Researcher: The target is a DNA-binding protein from Methylobacteriaceae: MSANPQVHSPAQAPAVSSHAAVFDRIRNGLNVRVSDLAPVIGITEQGLYRAIREKRVEAISIGRAVFVPARVAAPLVGMRADAIAA

The starting nanobody, numbered sequentially rather than by an antibody scheme, is: QVQLVESGGGLVQAGGSLRLSCAASGSIPSNNRMGWYRQAPGKQRELVAAITISGITIYADSVKGRFTISRDNAKNTVYLQMNSLKPGDTAVYYCNLFYYDSGRSYSYWGQGTQVTVSS

A model of the two together, with the target as the first chain:
Amino acid sequence: MSANPQVHSPAQAPAVSSHAAVFDRIRNGLNVRVSDLAPVIGITEQGLYRAIREKRVEAISIGRAVFVPARVAAPLVGMRADAIAA
Amino acid sequence: QVQLVESGGGLVQAGGSLRLSCAASGSIPSNNRMGWYRQAPGKQRELVAAITISGITIYADSVKGRFTISRDNAKNTVYLQMNSLKPGDTAVYYCNLFYYDSGRSYSYWGQGTQVTVSS
């Protein structure tokens, strides 16, 4: 579907750019960069930052990067929160 | 299988309002994201708004402050309240149910409902 395309670009360390890699990070309980999560959700980074600014999506800052915790990201991509590794 | 039935589209003057509804039926996953996408002629389908089971909402920038998504989990129904409509909102609006399971993502789509905003 055009709004939820599979991204096939290989991820580079330390950045993750494919949808599969993003799902793997979430399943493993890892924080996900806004820049990686937004395309999987199907919105722009600006739209996700707006949701964060309006306190609808929890986020944390690590240095200059903004991340979404796995338990918050999981429902946004249709994943069960209880499927996350502890 | 999941079936999605949309309603509420139509013709409205600029500045007006419409409320779209979409009921999901069938074997609905306990965790899912429902939402609305739209597609205007000659353009790609774009996400308008989505809402999780827990009520987390996201919106496209183009509809900020004008559209509100909500859901009734008991009825597996999602709603889109569309206020202050503009001619640029003219599109076919599609209901979507999305979930991820066992390494794969799944999407189900409604048939679409036409929204036309006249100037």

How does it sit?

Modeller: Every structure and outcome here is computed, not measured. The binder's CDR3 lies against the target's F23 and V77 to M79, while CDR1 and CDR2 reach I41, R56 and the P75 to R80 stretch. Framework residues L47, D61 and K64 meet the target between G42 and R50. Substitutions are always in the binder.

Researcher: What about F98L/Y99G? In CDR3, F98 rests on the target's V77 and Y99 grazes G78.

Modeller: The predicted effect is strongly negative, with no reliable placement. Losing both rings may strip the loop of packing and shape.

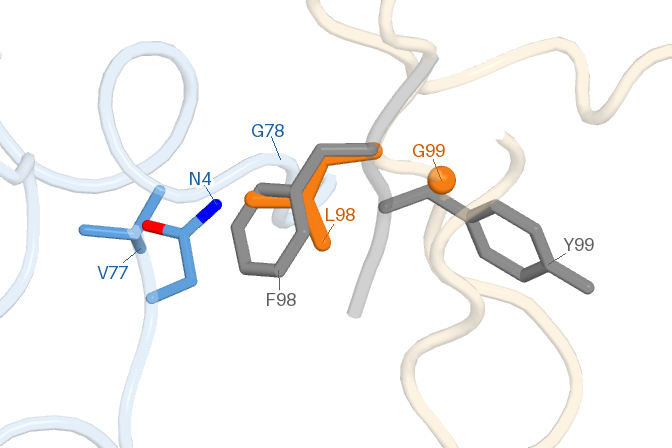
F98L/Y99G overlaid on the earlier pose near V77 and G78, with old side chains gray, new ones orange and target residues blue. The close-ups each come from a single predicted structure, whose polar contacts are dashed; the discussion ignores those that don't recur across predictions.

Researcher: And Y59F/Y100D? Y59 in CDR2 brushes the target's G47 and R56. Y100 contacts F23 and M79 and hydrogen-bonds to G78, backbone to backbone.

Modeller: Negative, as predicted, and the pose is uncertain. Aspartate probably suits that greasy patch poorly, though Y59F could contribute.

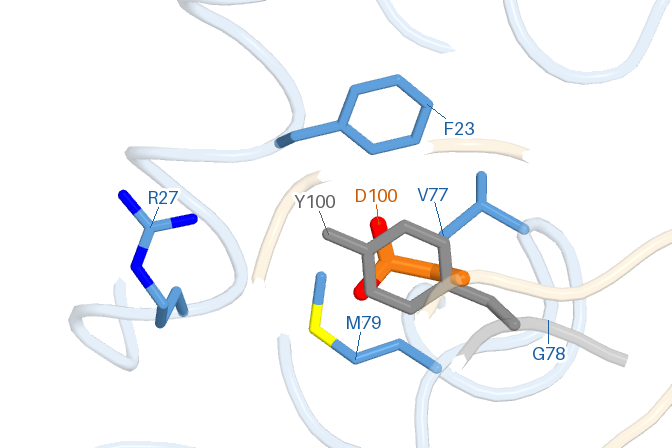
Y100D beside the target's F23, G78 and M79.

Researcher: Y99H/Y100M replaces the tyrosines by G78, F23 and M79. What follows?

Modeller: The predicted effect is negative, without a dependable pose. Methionine is hydrophobic, so greasiness alone may not suffice at 100, but the histidine confounds that reading.

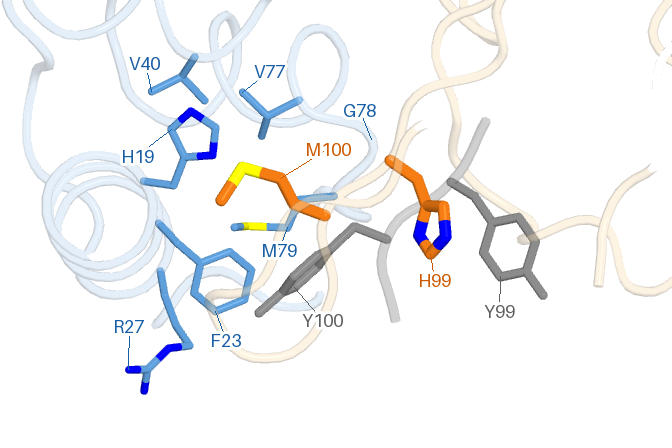
Y100M and Y99H near the target's F23, G78 and M79.

Researcher: S105 in CDR3 has no lasting target contact. What does S105D do?

Modeller: It has a large negative predicted effect, leaving no convincing pose. The serine's contacts don't explain this; perhaps a charge is unwelcome near the target's F23.

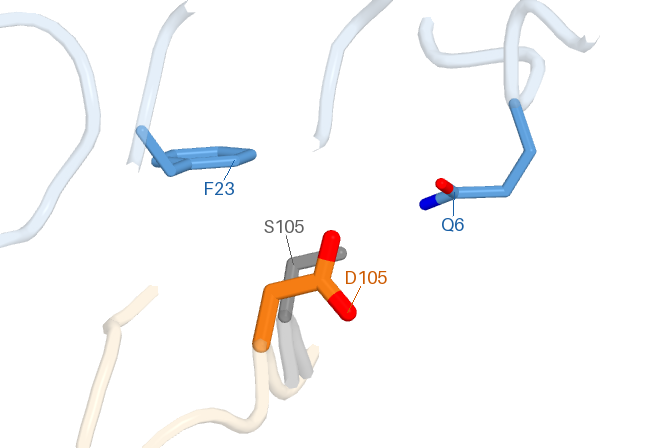
S105D overlaid on the earlier pose near the target's Q6 and F23.

Researcher: How about T57S/F98Y? T57 in CDR2 hydrogen-bonds through its backbone to the target's R56, and F98 sits on V77.

Modeller: The predicted effect is positive, and this becomes the baseline. S57 keeps the bond, Y98 covers G78 as well as V77, and the binder's D61 gains a hydrogen bond to the G47 backbone. Tyrosine's extra reach may help, though neither substitution is isolated.

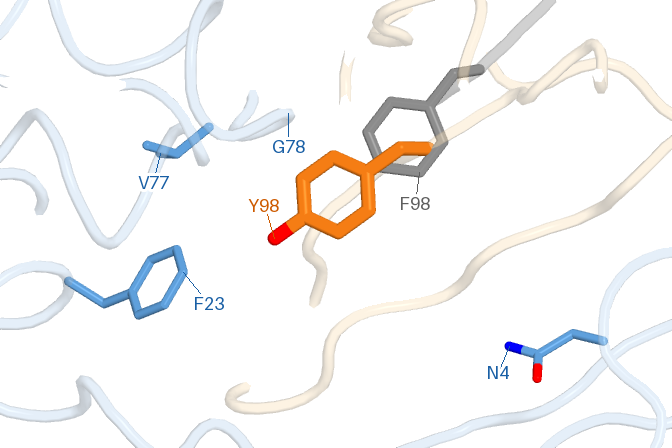
F98Y beside the target's V77 and G78.

Researcher: And N31W/R104E/S105I? In this baseline, N31 in CDR1 bonds to the target's G78 backbone and leans on R80. R104 skims A15, and S105 shares a backbone hydrogen bond with it.

Modeller: The prediction is positive, so all three carry forward. The pose shifts: W31 lies against M79 and R80, E104 brushes P5 and Q6, I105 meets P5, V7 and F23, and D61 contacts Q46. Burying more hydrophobic surface is a plausible shared explanation.

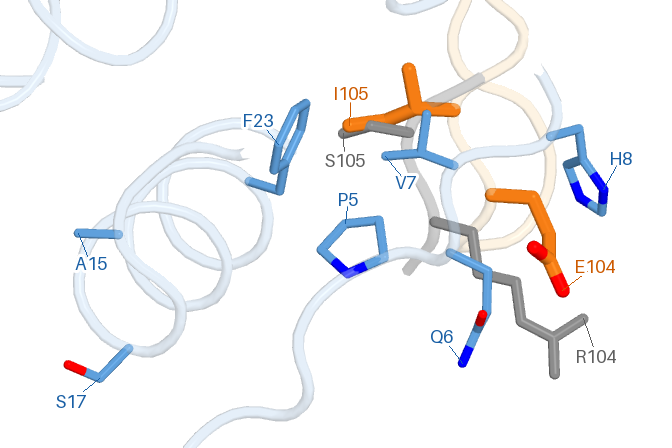
S105I and R104E near the target's P5, Q6, V7 and F23.

Researcher: W31 now lies on M79 and R80. What happens with W31Y?

Modeller: The predicted effect is sharply negative. Tyrosine retains those partners and adds P75, while the binder's D61 loses a hydrogen bond to T44. The contacts hardly explain so large a drop; tryptophan's broader ring may fit better.

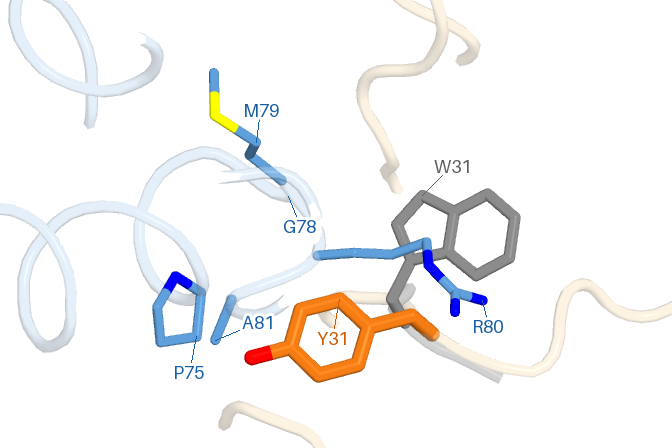
W31Y beside the target's P75, M79 and R80.

Researcher: What of Y59W/Y99F, where Y59 rests against the target's R56 and Y99 just reaches G78?

Modeller: This variant's predicted effect is negative. Both new rings keep those contacts, but the binder's Y98 loses G78. A subtle disturbance of CDR3 is possible, with no clear culprit.

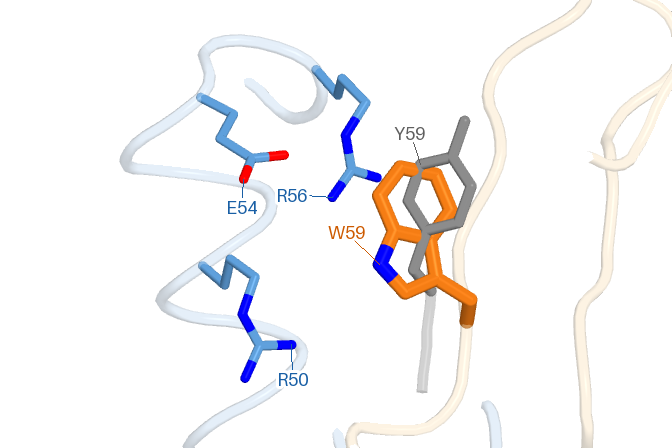
Y59W near the target's R50, E54 and R56.

Researcher: Consider I58T/Y59L/Y106V. I58 in CDR2 nestles against the target's I41 and I43, Y59 against R56, and Y106 in CDR3 against H8.

Modeller: Heavily negative in the prediction, with no trustworthy placement. A smaller, polar threonine would be a poor partner for those isoleucines, although the lost rings may also matter.

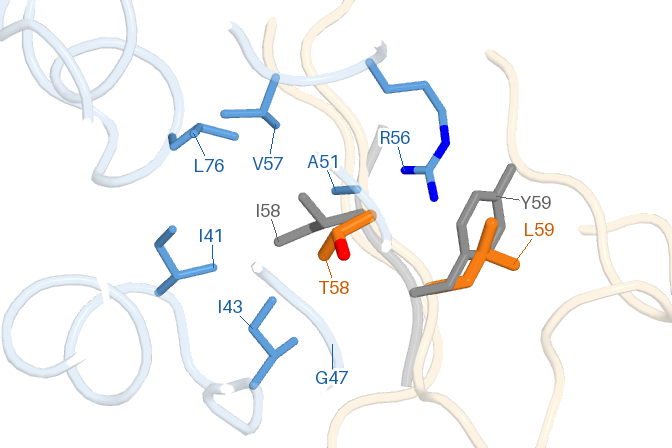
I58T and Y59L overlaid on the earlier pose near the target's I41, I43 and R56.

Researcher: And Y98N/I105A? Y98 covers V77 and G78, while I105 contacts P5, V7 and F23.

Modeller: The effect is predicted to be negative. N98 only grazes G78, and A105 only F23. In the shifted pose, the binder's R33 gains packing against L76, but Y59 loses R56 and D61 loses its T44 bond. The shorter side chains probably leave hydrophobic surface uncovered.

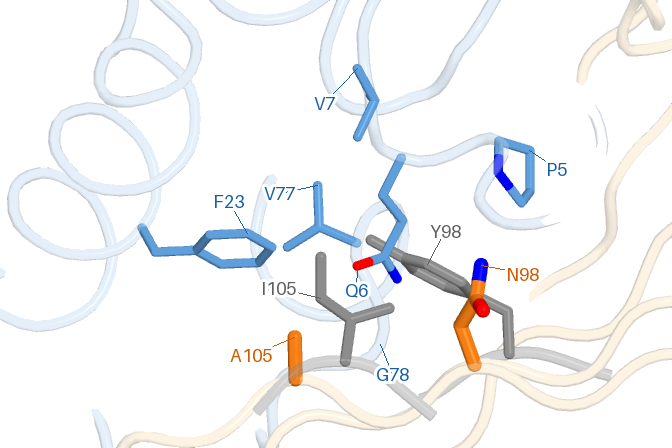
I105A and Y98N near the target's F23, V77 and G78.

Researcher: What does W31D do to the position facing M79 and R80?

Modeller: Its predicted effect is strongly negative, and no pose is credible. Aspartate could in principle pair with R80, but together with W31Y this suggests the site prefers a broad ring.

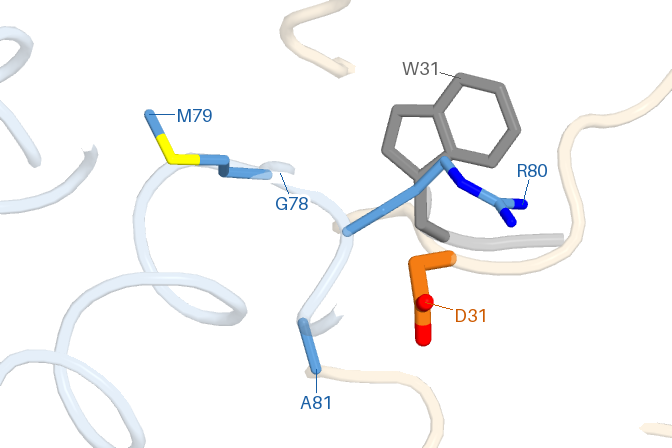
W31D near the target's M79 and R80.

Researcher: How does R33M/E104Q/I105Q fare? R33 in CDR1 hydrogen-bonds to the backbones of the target's I41 and L76. E104 skims P5 and Q6, and I105 sits on P5, V7 and F23.

Modeller: A large negative effect is predicted. The pose moves, M33 contacts L76, Q104 has no stable partner, and Q105 keeps only F23. The binder's K64 gains a salt bridge with E54, apparently too little compensation. Polarity at 105 may hurt, but it isn't isolated.

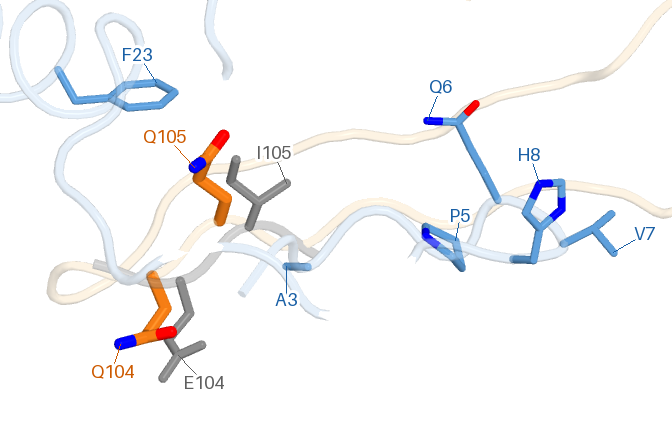
I105Q and E104Q near the target's P5, Q6, V7 and F23.

Researcher: And Y99K/I105L, changing the light touch on G78 and the packing against P5, V7 and F23?

Modeller: Markedly negative, by prediction, with the placement unresolved. Leucine keeps the hydrophobicity, so either its different branching or the loss of Y99's ring could be responsible.

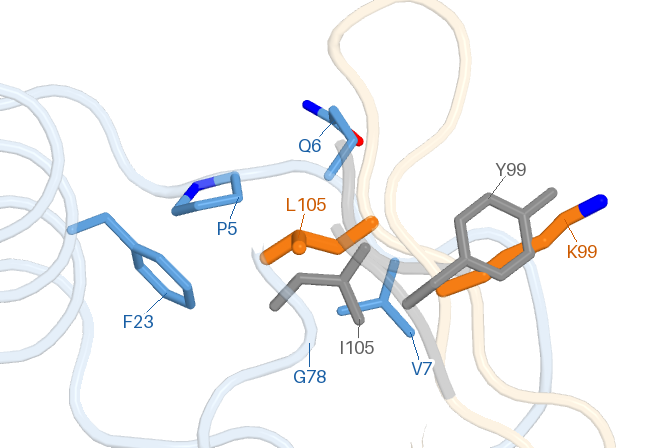
I105L and Y99K overlaid on the earlier pose near the target's V7, F23 and G78.

Researcher: Y106 lies against the target's H8. What about Y106S?

Modeller: The predicted effect is neutral, so the baseline keeps Y106. Serine makes no steady contact and the binder's D61 loses Q46, while hydrogen bonds appear from Y59's backbone to R50 and from Y98 to L76's backbone. The H8 contact seems dispensable.

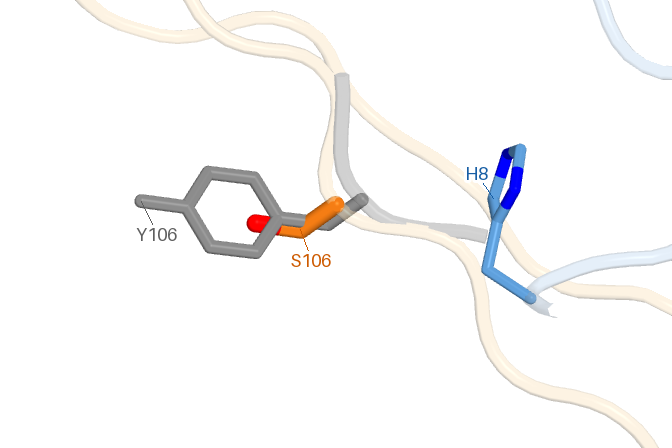
Y106S beside the target's H8.

Researcher: What about T52S/Y98F/Y100I? T52 in CDR2 touches the target's P75 and L76, and Y98 covers V77 and G78. Y100 contacts P5, F23 and M79, with its backbone bond to G78.

Modeller: The predicted effect is severely negative, and the binder finds no settled pose. The starting design accommodates F98, so suspicion leans toward lost packing at 100 or 52, without separating them.

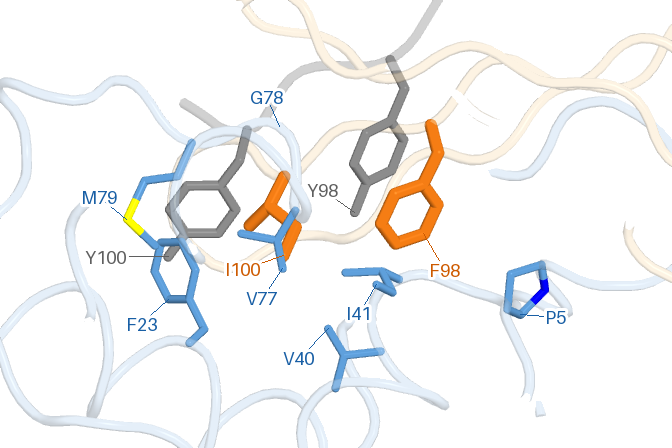
Y100I and Y98F near the target's F23, V77, G78 and M79.

Researcher: And R33V, at the arginine bonded to the I41 and L76 backbones?

Modeller: Here the predicted effect is positive, giving a new baseline. Valine merely brushes P75, L76 and G78. The pose shifts, and the binder's D61 loses Q46, but Y37 reaches Q12, and Y98 gains P14 and a hydrogen bond to L76's backbone. Removing a long side chain may let its neighbours settle closer. Methionine is also long, though its variant's other substitutions prevent a clean comparison.

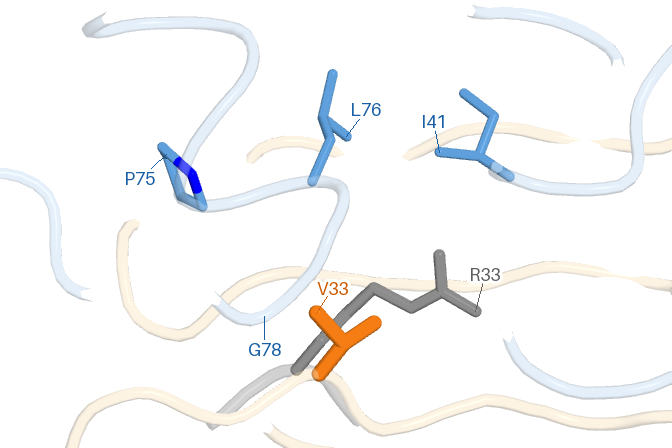
R33V near the target's I41, P75, L76 and G78.

Researcher: Which design comes out best overall?

Modeller: The one carrying N31W/R33V/T57S/F98Y/R104E/S105I, with a confidently modelled interface and a large positive predicted effect relative to the start: QVQLVESGGGLVQAGGSLRLSCAASGSIPSWNVMGWYRQAPGKQRELVAAITISGISIYADSVKGRFTISRDNAKNTVYLQMNSLKPGDTAVYYCNLYYYDSGEIYSYWGQGTQVTVSS

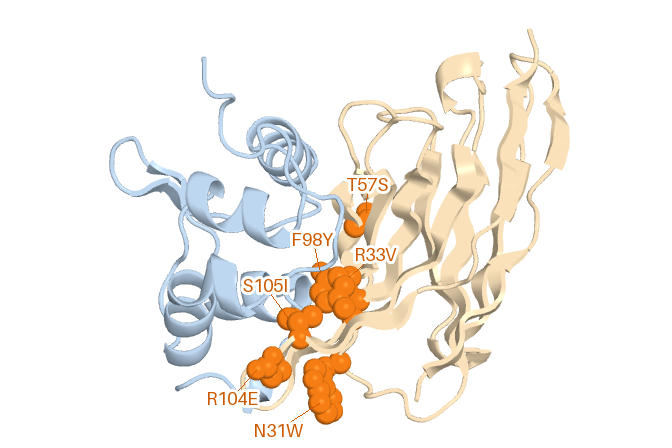
The whole final complex, with the target pale blue, the binder pale orange and side chains that differ from the start as orange spheres.

Researcher: So what does this target want from a binder?

Modeller: The predictions favor hydrophobic and aromatic cover around the target's F23 and P75 to R80 stretch. That means tryptophan at binder position 31 against M79 and R80, Y98 over A13, P14, V77 and G78, Y100 against V16, F23 and M79, and I105 against P14, V16 and F23. At 33 they prefer compact valine to arginine, despite the lost hydrogen bonds.

The supporting contacts are T52 on P75 and L76, L47 and I58 around I43, and S57 and Y59 at R56. The framework adds Y37 and R45 near A11, and D61 bonding to T44 and pairing with R50.

The predictions disfavor tyrosine at 31 and aspartate at 31 or 105. Replacing the rings at 98 to 100 with smaller or nonaromatic side chains also fares poorly, though that evidence comes from combined substitutions. Position 106 appears to tolerate losing its ring.